# Designing a nanobody against a DUF6471 protein

The target is a DUF6471 domain-containing protein from Caballeronia, possibly just one domain of it. The site spans several helices and their adjoining loops.

Target sequence: MTDAERAWADLASRVARVALTRKDISYAALVEALATIGIAESERAIVSRVSRGTLRLSMLLQILSVGGNRLPRLWLQAFTAVDDWPSAAQAVIRAELSQRSDAVGPPIVTTKELAHRLQSFGAPVTLPTLSAHVASGTMPLALFLQCITALNSRSLDDFIDFEDLLAVAQSKK

Starting nanobody: QVQLVESGGGLVQAEGSLRLSCLVSGDIFNTLPWGWYRQAPGKQREFVARIVFVDYKDYADSVRGRFTISKDNSKKTLYLQMGSLQPEDTAVYYCRLMLSPPYWGQGTQVTVSS

Here is the predicted structure of the unmutated complex.
Amino acid sequence: MTDAERAWADLASRVARVALTRKDISYAALVEALATIGIAESERAIVSRVSRGTLRLSMLLQILSVGGNRLPRLWLQAFTAVDDWPSAAQAVIRAELSQRSDAVGPPIVTTKELAHRLQSFGAPVTLPTLSAHVASGTMPLALFLQCITALNSRSLDDFIDFEDLLAVAQSKK
Amino acid sequence: QVQLVESGGGLVQAEGSLRLSCLVSGDIFNTLPWGWYRQAPGKQREFVARIVFVDYKDYADSVRGRFTISKDNSKKTLYLQMGSLQPEDTAVYYCRLMLSPPYWGQGTQVTVSS
């Protein structure tokens, strides 16, 4: 793992931990809450993903939902229009690309342009890899943070200072 | 597990009104999309209305302007206020937590006579 990849994973870990701490949710309580909505995850797996910052965007959405966190306004309509968690993550990514809460119509920033911006951060992501994550809803949270930084999105301001995202993005390695 | 109990259905004359209730057990009521669906005899189950938080609501075109979804977080109850009812609204109505594996209760029968 490169220094840059580690820095983004550390930010992803912070976002997830802030989401839990704001609602005073233990990992044991999270496991029970996820099971209530039909998501079977071991506590060990959850702790590992959160501490290492390797969780997917879809897992952050699960945490926000079962914790009773307020969703970013941009995500509300897109989040409610879907039937499973990968589709919810895909809808959130599309909402960020379009800057519209309905997630309908063409994106304002294409995935090609987004990939170009991400590469200027020194991130190793390729257009095929980015496109696959957007299409499947399997995007790691660490990559999603890079995406919203490149889009100048303030959707996660309640969980992390945008300045901290910018600092990592502007750090050349 | 989340448990859902639908109630408030019945027989009503056309242009009448009914209020359906869905009592929800569990603590995940507030942020996930909750919705109403219906199934008429011989037809597929169809979307009626959904709500996320207290202020974002979406409706099927066939009920927009006539039906109102709401919820009371303190009572853990989802509501569907149905007005200007027509015979084509006759169906079993179900509430559901969206974004979970399919979980359907018994539903509540609404019958609209002409």
């Amino acid at each position: 793992m490169t220094d840059a990849e580690r820095a983004w994973a550390d930010l992803a870990s912070r976002v997830a931990r802030v989401a839990l701490t704001r609602k005073d949710i233990s990992y044991a309580a999270l496991v029970e809450a996820l099971a209530t909505i039909g998501i079977a995850e071991s506590e060990r797996a959850i702790v590992s993903r959160v501490s290492r910052g390797t969780l997917r965007l879809s897992m952050l959405l699960q945490i926000l939902s079962v914790g009773g966190n307020r969703l970013p306004r941009l995500w509300l309509q897109a989040f409610t229009a879907v039937d499973d968690w990968p589709s919810a993550a895909q809808a959130v990514i599309r909402a960020e690309l379009s800057q519209r809460s309905d997630a309908v119509g063409p994106p304002i920033v294409t995935t090609k342009e987004l990939a170009h911006r991400l590469q200027s951060f020194g991130a190793p992501v390729t257009l095929p890899t980015l496109s696959a994550h957007v299409a499947s809803g399997t995007m790691p949270l660490a990559l999603f943070l890079q995406c919203i930084t490149a889009l100048n999105s303030r959707s996660l301001d309640d969980f992390i200072d945008f300045e901290d995202l910018l600092a990592v993005a502007q750090s050349k390695k | 597990q989340v448990q859902l109990v639908e109630s408030g259905g019945g027989l009503v004359q056309a242009e009448g009104s009914l209020r359906l209730s869905c009592l929800v057990s569990g603590d995940i009521f507030n942020t996930l999309p909750w919705g109403w669906y219906r199934q008429a005899p011989g037809k597929q189950r169809e979307f009626v209305a959904r709500i996320v938080f207290v202020d974002y609501k979406d409706y099927a075109d066939s009920v927009r302007g006539r039906f109102t979804i709401s919820k009371d977080n303190s009572k853990k109850t989802l509501y569907l206020q149905m007005g200007s009812l027509q015979p084509e609204d006759t169906a079993v109505y179900y509430c559901r937590l969206m974004l979970s594996p399919p979980y359907w209760g018994q539903g509540t029968q609404v019958t609209v006579s002409s």

All structures and binding effects here, however plausible, are computed rather than measured. Numbering is sequential along each chain, not an antibody scheme. Residues belong to the binder unless marked as the target's.

## P102G

Q: What does glycine in place of this CDR3 proline do?

A: The variant ranks better and becomes the current lead. The starting design has no reliable pose, and G102 makes no consistent contact, so contacts do not explain the gain. Added loop flexibility may help.

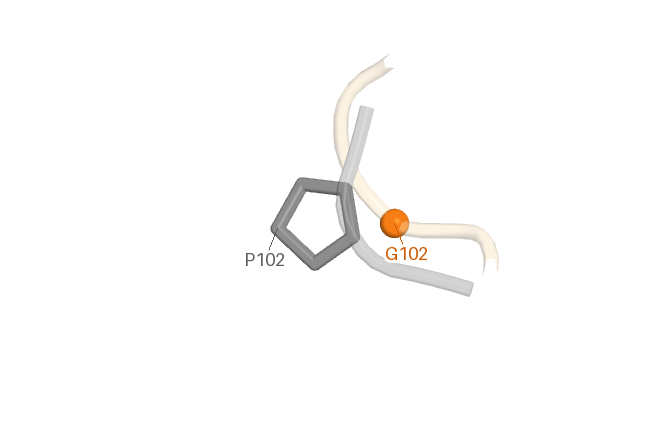
P102G, with no target residue near enough to draw; close-ups show old side chains in gray, new ones in orange and target residues in blue. Each close-up shows one of several predicted models, with close polar atoms joined by dashes; the text follows the consensus of the predictions, so the two can differ.

## F29Y+L32F+R96H+S100T

Q: How do these CDR1 and CDR3 changes fare?

A: They rank far worse, with no dependable pose. In the current lead, F29 rests on target A33, L32 and S100 contact target I37, and R96 forms a salt bridge with target D83. Histidine, shorter and mostly neutral, probably replaces that bridge poorly.

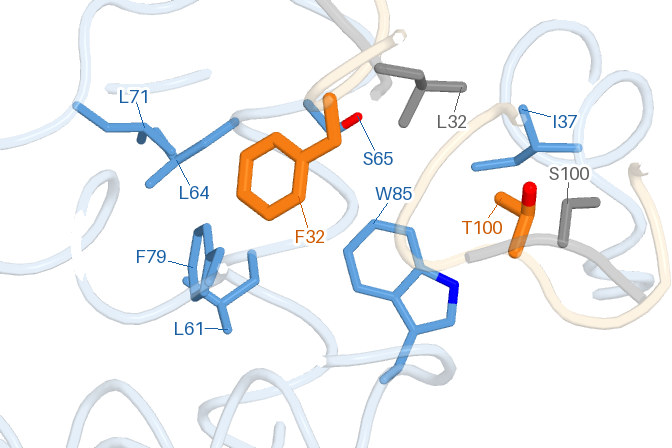
L32F and S100T, with target residues including I37, S65 and F79.

## T31S

Q: Does this CDR1 methyl group matter?

A: The ranking is essentially unchanged, and the current lead stays. T31 lies against target G68, while serine only brushes that area, suggesting the methyl contributes little.

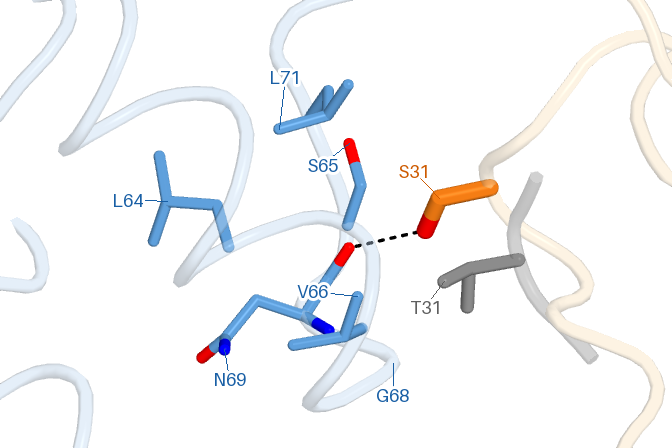
T31S, with target residues including L64, S65 and G68.

## R96I+L99Q

Q: What if CDR3 gives up an arginine and a leucine?

A: Binding is predicted to weaken sharply. The model cannot place the variant reliably. Isoleucine cannot pair with target D83's charge, and polar glutamine may poorly suit L99's partly hydrophobic patch, target F79 and V82 through W85.

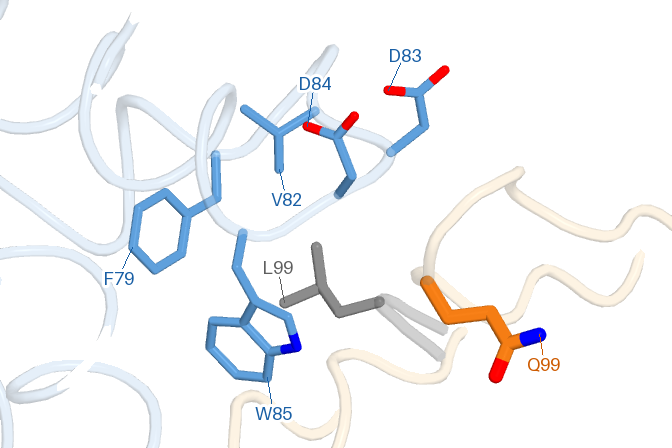
L99Q, with target F79, V82, D83, D84 and W85.

## R96G+M98L+L99E+S100A

Q: How does this reworked CDR3 compare?

A: It ranks far lower, without a settled pose. M98 only grazes the target, but glycine removes R96's charge and alanine removes S100's hydroxyl. E99 could also be repelled by target D83 and D84. These effects cannot be separated.

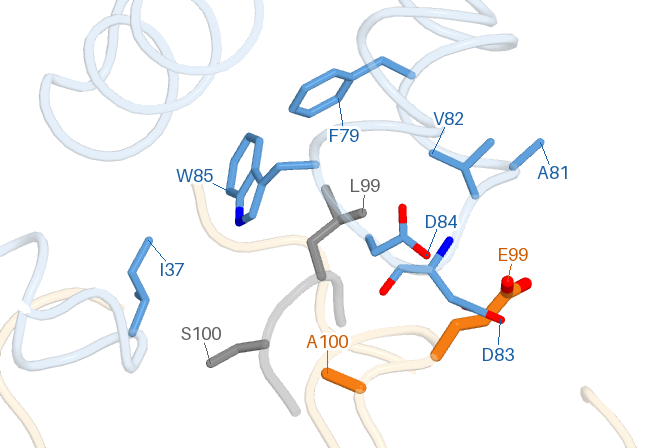
L99E and S100A laid onto the earlier design's pose, with target residues including I37, D83 and D84.

## D58G+S100N

Q: What follows from this CDR2 and CDR3 pairing?

A: The variant ranks about level and is not kept. Position 58 has no consistent contact either way. N100 still touches target I37 but loses serine's hydrogen bond to its backbone. R96's salt bridge also disappears, so that bridge seems dispensable here.

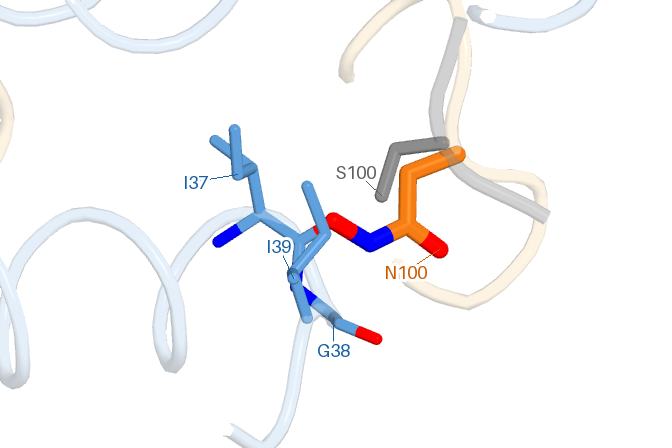
S100N, with target I37, G38 and I39.

## F29Y+V52Y+L99M+Y103H

Q: What do changes across all three CDRs bring?

A: The variant is less likely to bind, by the model. Its pose is uncertain. Tyrosine may be too bulky where V52 meets target T80, and histidine may not reproduce Y103's hydrogen bond to the target T36 backbone. F29Y and L99M also alter contacting residues.

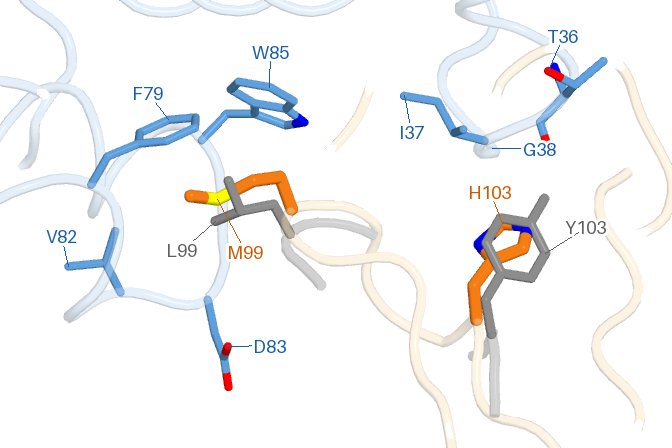
L99M and Y103H, with target residues including T36, F79 and W85.

## T31I+S100N

Q: How does S100N fare alongside isoleucine in CDR1?

A: The pair ranks worse and yields no trustworthy pose. It disturbs contacts with target G68 and I37. S100N was tolerated alongside D58G, but neither change is tested alone.

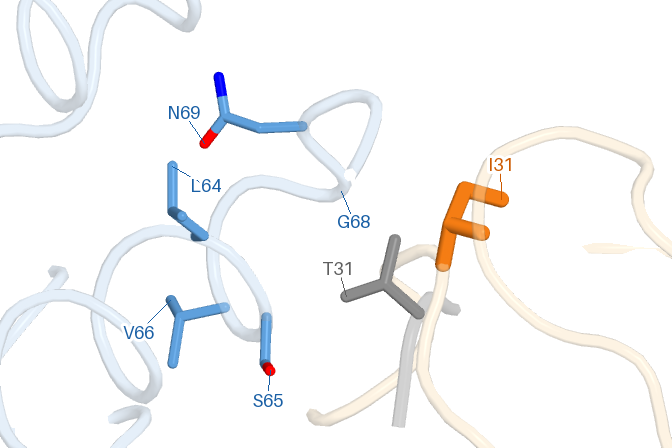
T31I, with target residues including S65, V66 and G68.

## T31I+Y56I+D58G+M98G

Q: What happens when T31I and D58G join Y56I and M98G?

A: This variant ranks far higher, and all four changes enter the current lead. I56 keeps tyrosine's contact with target L76 but loses those with Q77 and T80. I31 and G98 graze target I37, and G58 grazes target T80.

Elsewhere, R50 gains a salt bridge with target D83 and a hydrogen bond to the target V82 backbone, and P33 meets target W85. L99 leaves target F79. Smaller side chains may let the binder reseat, though no single change can be credited.

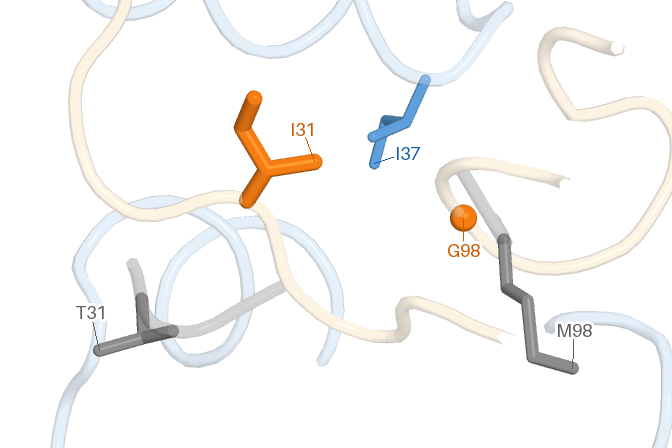
T31I and M98G, with target I37 and the old binder laid onto the new pose.

## F29N+K57T

Q: What do small polar residues do at these CDR1 and CDR2 positions?

A: They are predicted to strengthen binding greatly, and both join the current lead. F29 lay on target I25 and A33, whereas N29 hydrogen-bonds to the backbone of target S65 and V66 and rests on G68. Its amide plausibly suits this helix end, where backbone groups are often exposed.

I31 and L32 gain contact with target S65, while P33 and F53 shed some packing. Position 57 only skims the target either way, suggesting, without proving, that N29 matters more.

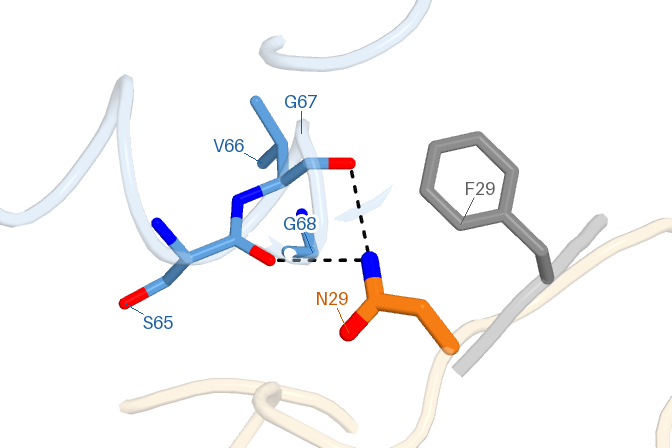
F29N, with target S65 through G68 and the old binder laid onto the new pose.

## N29F+I56Y+G58N+S100N

Q: What about restoring two aromatics and adding two asparagines?

A: The variant ranks lower. F29 offers packing but lacks N29's hydrogen bonds, a plausible cost. Y56 hydrogen-bonds to target R73 but loses target T80, which N58 now touches, and V52 leaves target L76. N100 preserves serine's backbone bond, which in the current lead goes to target D83.

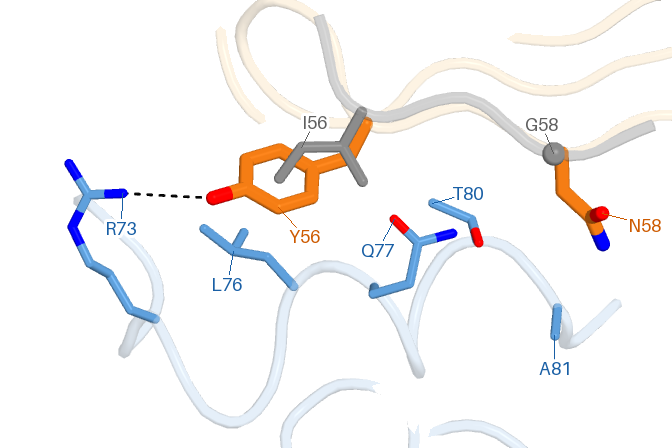
I56Y and G58N, with target residues including R73, L76 and T80.

## I56F+S100I

Q: Do larger hydrophobic residues suit these positions?

A: The pair ranks far worse. The pose changes: F56 abandons I56's patch, target R73, L76, Q77 and T80, while I100 moves from target D83 and D84 to I25, A29 and V66. The added bulk may not fit the earlier arrangement.

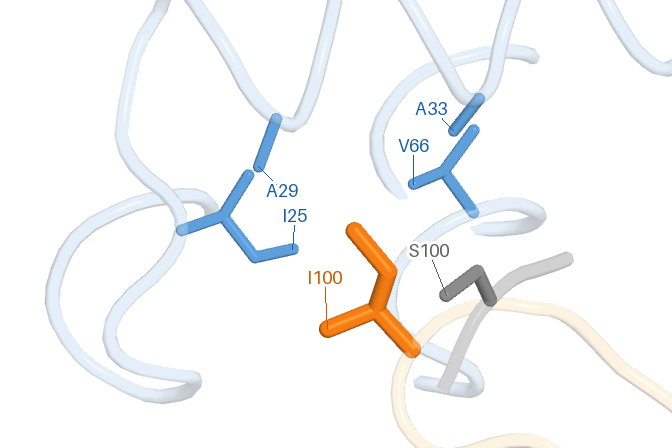
S100I, with target I25, A29, A33 and V66 and the old binder laid onto the new pose.

## L32Y+G102F

Q: What do aromatic rings do here in CDR1 and CDR3?

A: By the model, binding becomes much less likely. No clear pose emerges. L32 sits against target I37, S65 and V66, and G102 now shares a backbone hydrogen bond with target I37. Either ring could crowd these contacts.

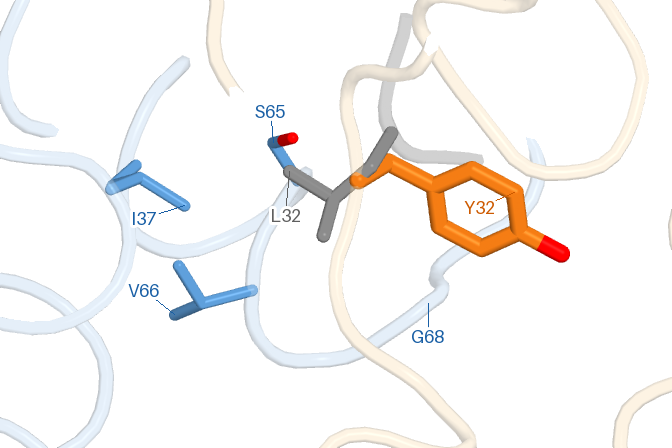
L32Y, with target I37, S65, V66 and G68.

## D55L+P101G

Q: What if CDR2 loses a charge and CDR3 a proline?

A: The variant ranks much lower, with its pose unresolved. Leucine cannot form D55's salt bridge with target R73, and glycine lacks the rigid ring that P101 lays on target G38 and I39. Either loss could matter.

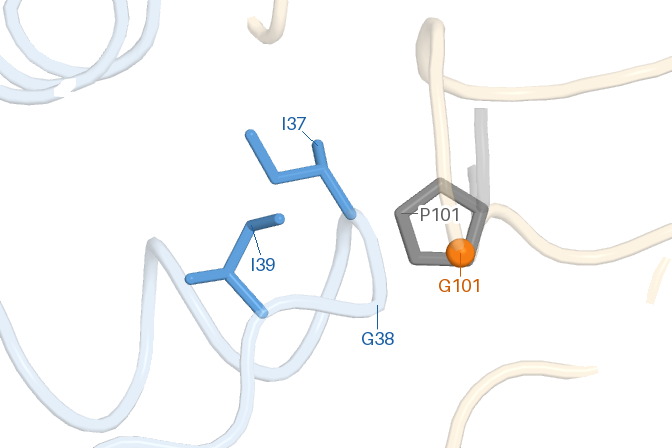
P101G, with target I37, G38 and I39.

## L32I+G98W

Q: How do a leucine isomer and a tryptophan fare together?

A: They are predicted to weaken binding markedly. The pose is again unreliable. Isoleucine branches nearer the backbone and may fit L32's place poorly, while tryptophan may find no room where G98 grazes target I37.

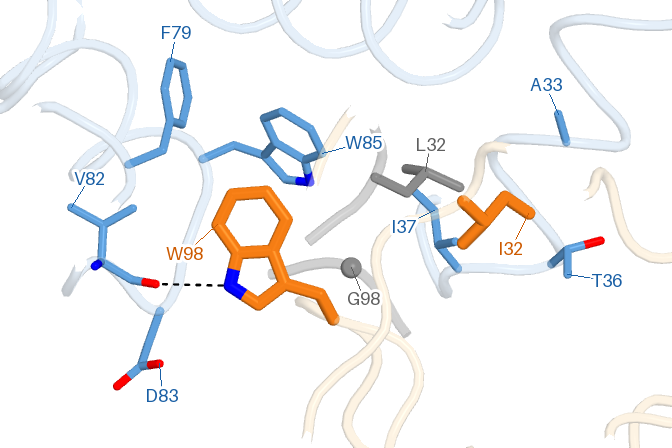
L32I and G98W, with target residues including I37, F79 and W85.

## What this target wants

The best design carries F29N+T31I+Y56I+K57T+D58G+M98G+P102G. It ranks far better than the start and has a confidently predicted interface.

Final sequence: QVQLVESGGGLVQAEGSLRLSCLVSGDINNILPWGWYRQAPGKQREFVARIVFVDITGYADSVRGRFTISKDNSKKTLYLQMGSLQPEDTAVYYCRLGLSPGYWGQGTQVTVSS

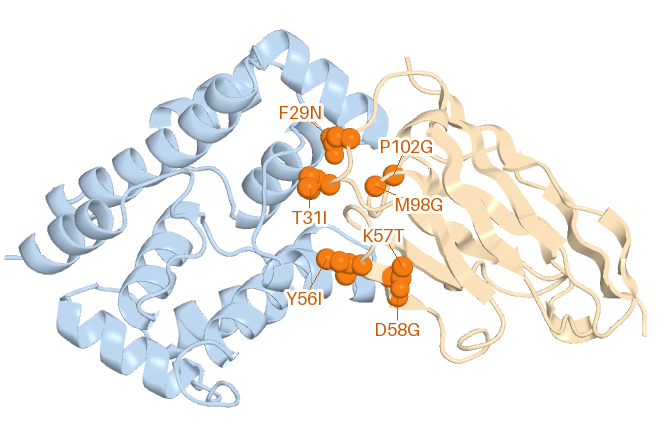
The final complex, target in pale blue and binder in pale orange, with changed side chains as orange spheres.

The predictions favor a small hydrogen-bonding side chain at 29 for the target S65 and V66 backbone, with aliphatic I31 and L32 alongside. Hydrophobic V52, F53 and I56 cover target L76, and acidic D55 pairs with target R73. Target D83 takes salt bridges from R50 and R96 and a hydrogen bond from framework Y37. In CDR3, L99 reaches target W85, S100 and G102 make backbone bonds, P101 covers target G38 and I39, and Y103 meets target T36.

The predictions argue against aromatics at 29, 32, 56, 98 and 102, a bulky hydrophobe at 100, polar residues at 99, and removing the charge at 55 or 96. These cautions come from combined changes, so each remains an inference.